# Mutations in an antibody Fv against a bacterial bleomycin resistance protein

Target, bleomycin resistance protein: MTMIELIKATPAFPVREIDKAVQFYKDKFGFDCRHKEDTFAILVRGNIELHLWASCNYSWKWKSIFLFLKPISSGAESFLAGTHSCRIEVKGVEELYKELKEKEVLHNEKTEIESTYYGTREFAALDLYGNLLSFYENV

Starting Fv, numbered sequentially along each chain (H: heavy, L: light; target residues take no prefix): VH: QVQLVQSGAEVKKPGASVKVSCKASGYSFTSSHAHWVRQAPGQGLEWMGRIDPLLGTTKYAPRLQDRVTMTRDTSTSTVYMELSSLRSEDTAVYYCARVPSLSKMYWGQGTTVTVSS VL: DVVMTQSPLSLPVTLGQPASISCKSSQSLEDSEGDVYLNWFQQRPGQSPRRLIYWLSDRDSGVPDRFSGSGSGTDFTLKISRVEAEDVGVYYCMQFLQAIMTFGQGTRLEIK

Predicted structure:
């Protein structure tokens, strides 16, 4: 009898242009591109895997009418670019904060690393379209 | 080896514009911002702004915002700073600077711009 | 705007002796985690500026360990444990708390 074991979850982010987004994640967040197609990419860094999906900037309701005619792969392609988020556990979150401050990709100009009441040190960053990456380290 | 090479000295009249270039080599051109810092004769350093060569987005010092334009050309690995409506107080050495990794900052050799009647 | 004020503006030192340069900001550069948004720069005569210290106390690659930065809140210090002839030049502090960066007015270090 095989026991059910969930292994990992893989976030899928809607982006406008795959090539531009891949380069942004490489230059700003240090991801490597494991696979790239016209409408899809797989990015990896350490144990973290992210999927990027090309998205339409039109209303989701308009897009859903036309999606009946083709398969939906992950669903992220049905949303406006920059509308998703994930939390990423990090070892060395303070050094990452300093790196990303230098690259100016923090949530805003006033974003500081914070200690939370639930026992983390964390900060938020944005990709070029507004997808949010929350980096945290358990303390 | 990382290098930042700037264009040569310029002499301009008041009201003109100047465009200074800074060519990067020895690292990925789009991986770091390019900053511009100037220094008038006998004066301290003044930060002018920065450009993200990946996105082309800019941020300028408020005092210069209406006269400065920064651009880049990825095919030549070059960033540009253009200052318009030049005044005599814009006479300075103009530096580009970049931080390809957190632990090391690189500077261009400087470009002297002289604004005189 | 964050104003950066250095003292002294001129600092004659004897070769081989320590030197200390003060920098004061008009608002705190320290966040609740103890990170300080301050860099130090050196400019030797006739040369481009060079970053010495980033994030208060981290030395840039290739900077000798006789240079150290310290401070908290609004008060910061660059120290040179033993001044060498090559240390002649002007030293600047700079804040990078937000997108707009500002330099101090500079401290000229000279060998007397």

All structures and binding effects are computed rather than measured, so they may be mistaken.

## H:H33L

H:His33, in CDR-H1, lies against Lys103 and Glu104 and hydrogen-bonds to the Lys103 backbone. Replacing it with leucine leaves the predicted hold on the target far tighter than in the starting design.

H:Leu33 retains only the Glu104 contact, while H:Leu54 gains one with Lys28. Leucine may fit this site better than a polar ring, although the contacts alone do not explain so large a gain. This mutant becomes the baseline, the design on which further mutations are made.

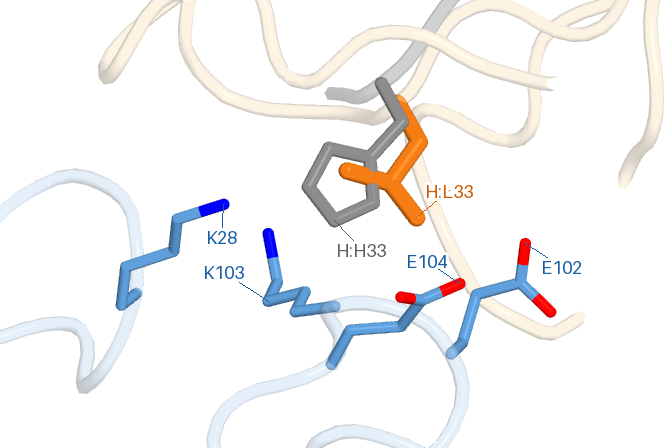
H:H33L, with the old side chain in gray, the new one in orange, and target residues Lys28, Glu102, Lys103 and Glu104 in blue. Throughout, dashed lines are the polar contacts of just the one model drawn; the description keeps to bonds found in a majority of the models.

## L:A99R

L:Ala99, in CDR-L3, only grazes Glu109. With arginine in its place, the modelled grip loosens greatly.

The mutant cannot be placed reliably on the target, so no contacts explain the loss. The baseline keeps alanine.

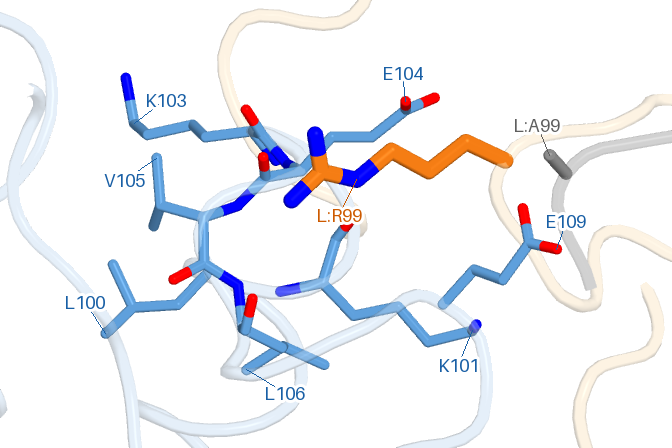
L:A99R laid onto the earlier design's pose, near target residues including Lys101, Glu104 and Glu109.

## L:Q98D

L:Gln98, in CDR-L3, rests against Lys110. With aspartate substituted, binding is predicted to be reduced.

L:Asp98 does form a salt bridge with Lys110. One possible cost is that it brings negative charge to a loop already carrying Glu109 and Glu112. Glutamine stays.

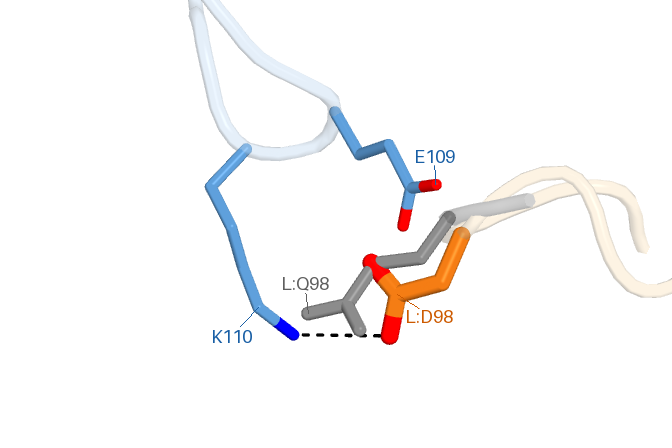
L:Q98D with target residues Glu109 and Lys110.

## H:L102D and L:Y37Q

H:Leu102, in CDR-H3, lies against Lys98, while L:Tyr37, in CDR-L1, hydrogen-bonds to Tyr97 and touches Lys101. Changing them to aspartate and glutamine, respectively, is predicted to weaken binding sharply.

H:Asp102 finds no lasting partner, and L:Gln37 keeps only Lys101. L:Leu97 loses its backbone hydrogen bond to Lys101, though L:Arg51 gains a salt bridge with Glu102. Lost nonpolar cover over this target helix is a plausible cause, but the two effects cannot be separated. Neither mutation is kept.

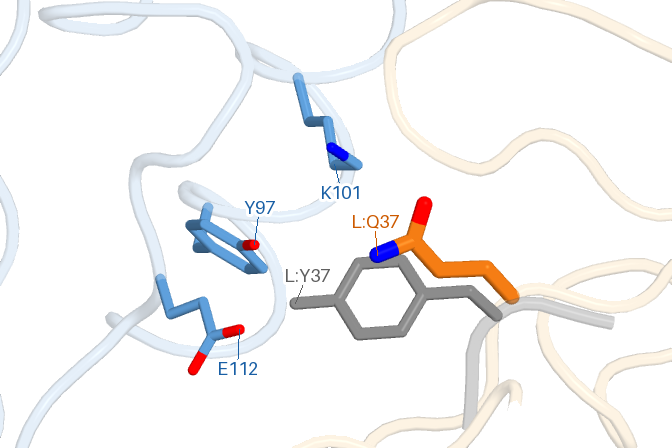
L:Y37Q with target residues Tyr97, Lys101 and Glu112.

## L:M101R

L:Met101, in CDR-L3, makes no consistent contact with the target. After mutation to arginine, the Fv is expected to bind more tightly.

L:Arg101 forms a salt bridge with Glu104, and L:Gln98 picks up contact with Glu109. The gain probably comes from adding a charge pair where no contact has to be sacrificed. L:M101R joins the baseline.

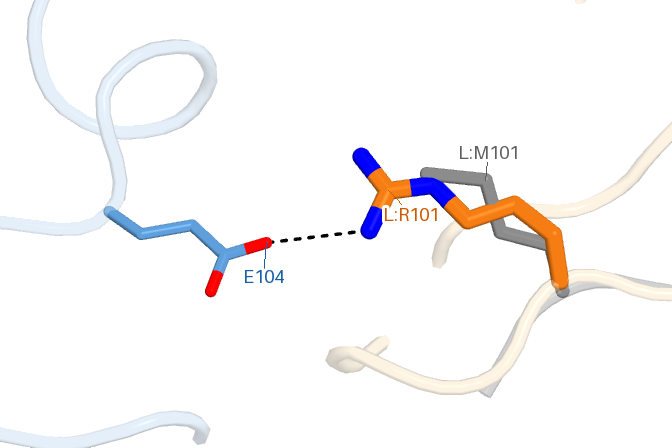
L:M101R with target residue Glu104.

## H:L33F and H:H35W

In CDR-H1, H:Leu33 touches Glu104 and H:His35 just brushes Glu102. They become phenylalanine and tryptophan, respectively. The computed verdict is that the pair strongly destabilizes binding.

H:Phe33 touches Lys103 and Glu104, but H:Trp35 has no stable target contact. H:Ser101 gains Glu99, while packing is lost between H:Arg50 and Glu104, H:Leu54 and Lys28, and H:Val99 and Glu102. This suggests that one or both larger rings displace their neighbours. The baseline stands.

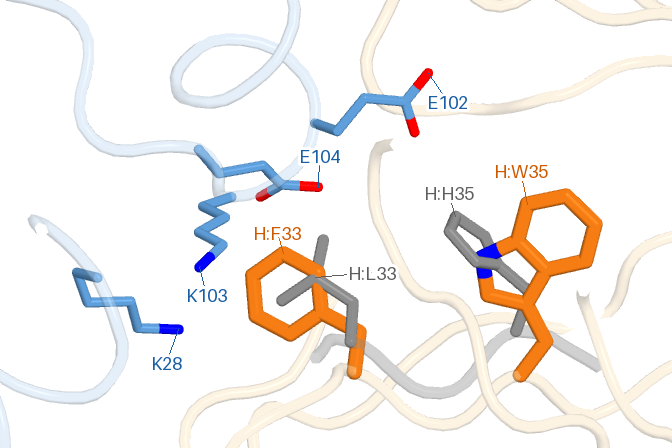
H:L33F and H:H35W with target residues Lys28, Glu102, Lys103 and Glu104.

## L:A99R in the presence of L:Arg101

L:Ala99, still scarcely reaching Glu109, again becomes arginine. This leaves the predicted hold about the same as the baseline's.

L:Arg99 lies against Glu104 and Glu109, with a salt bridge to the first and a backbone hydrogen bond to the second. H:Lys59 loses its bridge to Glu109, which may cancel the benefit. The contrast with the earlier L:A99R mutant shows that a predicted effect can depend on the surrounding sequence. Alanine stays.

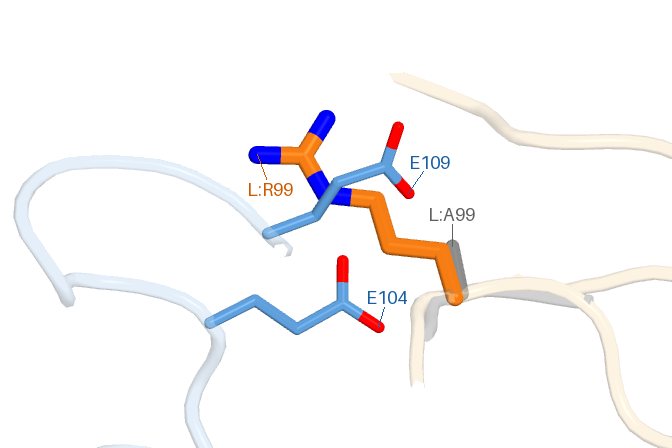
L:A99R with target residues Glu104 and Glu109.

## H:R50K

H:Arg50, in CDR-H2, lies along Glu104 and forms a salt bridge with it. With lysine here, the modelled grip loosens.

H:Lys50 preserves both interactions, but L:Leu97 loses its backbone hydrogen bond to Lys101, and L:Gln98 parts from Glu109 and Lys110. Arginine's broad guanidinium group may therefore help seat CDR-L3 in a way that charge alone cannot. Arginine is retained.

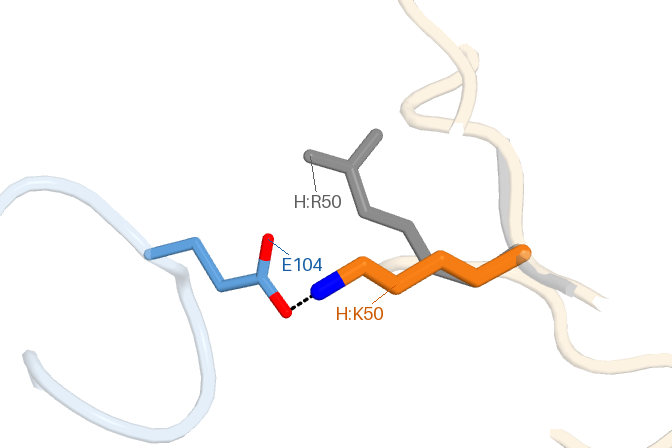
H:R50K with target residue Glu104.

## H:S31N

H:Ser31, in CDR-H1, touches Asp27 and hydrogen-bonds through its backbone to Lys103. With asparagine substituted, predicted binding is roughly maintained.

The Asp27 contact disappears, but the hydrogen bond survives, presumably because it needs no particular side chain. The baseline keeps serine.

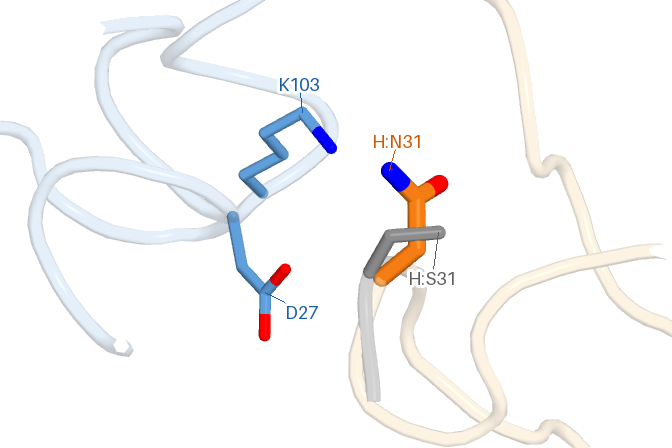
H:S31N with target residues Asp27 and Lys103.

## L:D35L and L:A99Y

L:Asp35, in CDR-L1, sits near the like-charged Glu94, and L:Ala99 skims Glu109. After their mutation to leucine and tyrosine, respectively, the Fv is expected to bind more tightly.

L:Leu35 settles against Glu94 and Tyr97, and L:Tyr99 against Glu109. H:Lys59 gains a salt bridge with Glu104, while L:Glu33 loses contact with Glu114. Relief of repulsion and added packing could both contribute, so neither mutation takes sole credit. Both enter the baseline.

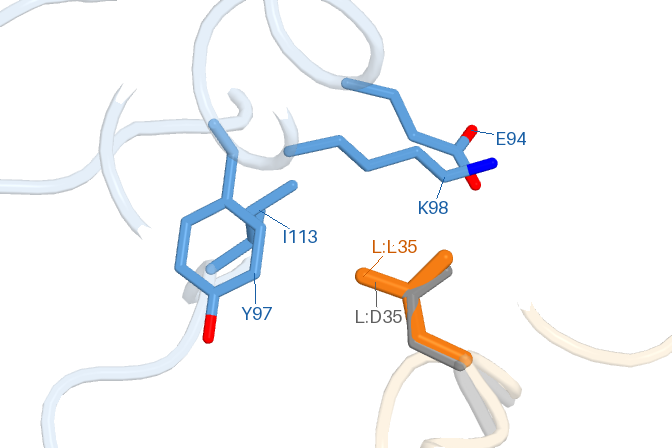
L:D35L with target residues Glu94, Tyr97, Lys98 and Ile113.

## H:S28Y and L:W55R

H:Ser28, in CDR-H1, makes marginal contact with Asp27, whereas L:Trp55, in CDR-L2, spans Tyr97, Lys98 and Lys101. They become tyrosine and arginine, respectively. The pair is computed to be strongly destabilizing for binding.

No dependable bound structure emerges. Trading an aromatic surface for a positive charge beside two lysines is a plausible cause, but H:S28Y may also contribute. Both are dropped.

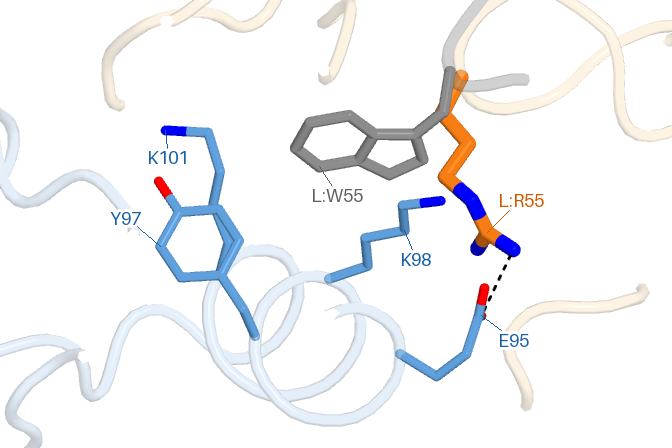
L:W55R with target residues Glu95, Tyr97, Lys98 and Lys101.

## L:D31T and L:Y99R

L:Asp31, in CDR-L1, touches Glu112 despite their shared charge, and L:Tyr99 rests on Glu109. Substituting threonine and arginine, respectively, leaves the predicted hold much as it was.

L:Thr31 touches Glu112 without the repulsion, L:Arg99 repeats its earlier interactions with Glu104 and Glu109, and L:Phe96 gains a backbone hydrogen bond to Lys101. However, H:Lys59 loses both its salt bridges, so the arginine may merely compete with it for the same glutamates. Neither mutation is carried forward.

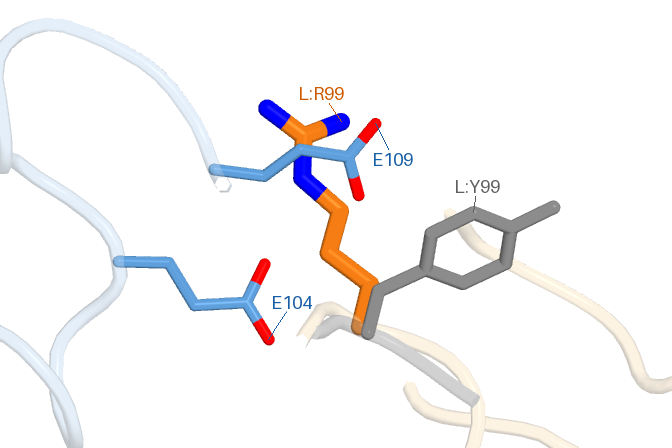
L:Y99R with target residues Glu104 and Glu109.

## L:E33W

L:Glu33, in CDR-L1, touches Ile113, hydrogen-bonds to the side chain and backbone of Ser115, and forms a salt bridge with Arg121. With tryptophan here, the modelled grip neither tightens nor loosens appreciably.

L:Trp33 lies against Ile113 and Arg121 and hydrogen-bonds to Glu94. These contacts apparently compensate for the lost polar network. The baseline keeps glutamate.

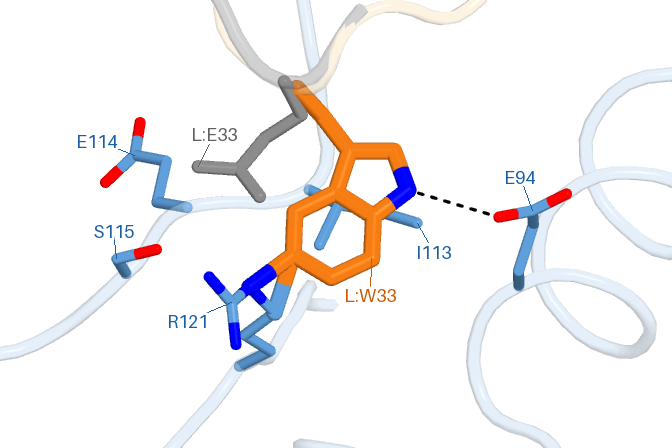
L:E33W with target residues Glu94, Ile113, Glu114, Ser115 and Arg121.

## H:K59R

H:Lys59, in CDR-H2, forms salt bridges with Glu104 and Glu109. Changing it to arginine is predicted to leave binding essentially unchanged.

H:Arg59 pairs only with Glu109. The lost bridge may matter little because H:Arg50 and L:Arg101 can also pair with Glu104. Lysine stays.

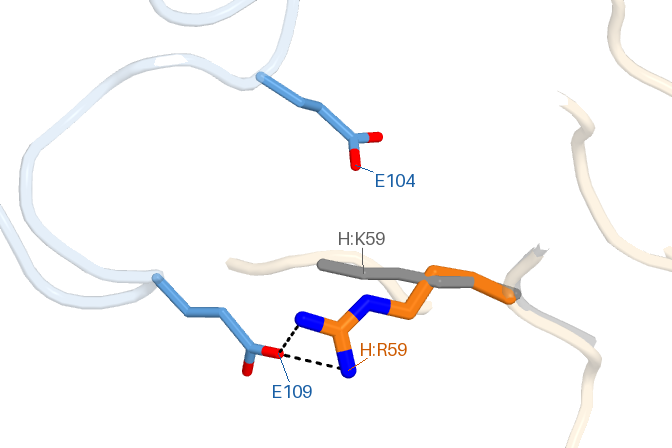
H:K59R with target residues Glu104 and Glu109.

## H:H33L, L:D35L, L:A99Y and L:M101R together

The best design of the series carries these four mutations. It is predicted to bind far better than the starting Fv, and its interface is modelled with confidence.

Final Fv: VH: QVQLVQSGAEVKKPGASVKVSCKASGYSFTSSLAHWVRQAPGQGLEWMGRIDPLLGTTKYAPRLQDRVTMTRDTSTSTVYMELSSLRSEDTAVYYCARVPSLSKMYWGQGTTVTVSS VL: DVVMTQSPLSLPVTLGQPASISCKSSQSLEDSEGLVYLNWFQQRPGQSPRRLIYWLSDRDSGVPDRFSGSGSGTDFTLKISRVEAEDVGVYYCMQFLQYIRTFGQGTRLEIK

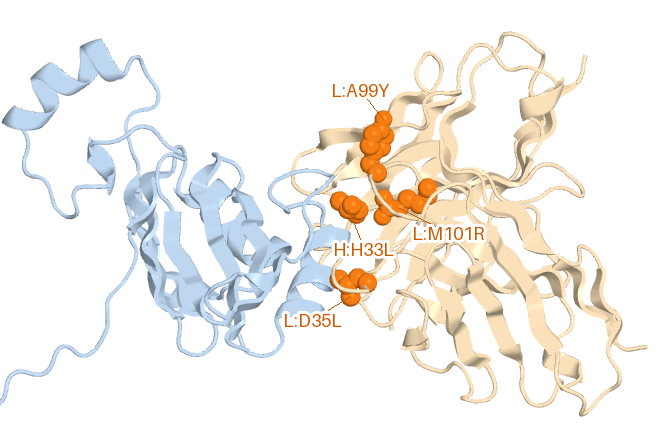
The whole final complex, with the target in pale blue, the Fv in pale orange and the side chains that differ from the start as orange spheres.

Along the target helix from Glu94 to Lys103, the predictions favor aromatic and aliphatic cover from L:Tyr37, L:Trp55, H:Leu102 and L:Leu35, although each was varied only in a double mutant. At the acidic loop bearing Glu104 and Glu109, they favor arginine at H:50 and L:101, accept lysine or arginine at H:59, and prefer leucine to histidine at H:33. Tyrosine at L:99 is favored together with L:Leu35. H:Asp52, H:Leu54 and H:Leu55 engage a second helix around Phe24 and Lys28, but their preferences are untested.

The predictions argue against aspartate at L:98, paired bulky rings at H:33 and H:35, and polar or charged replacements for the residues covering Tyr97, Lys98 and Lys101. Arginine at L:99 brings no predicted gain in any mutant that carries it. A new salt bridge appears most useful when it leaves existing contacts intact.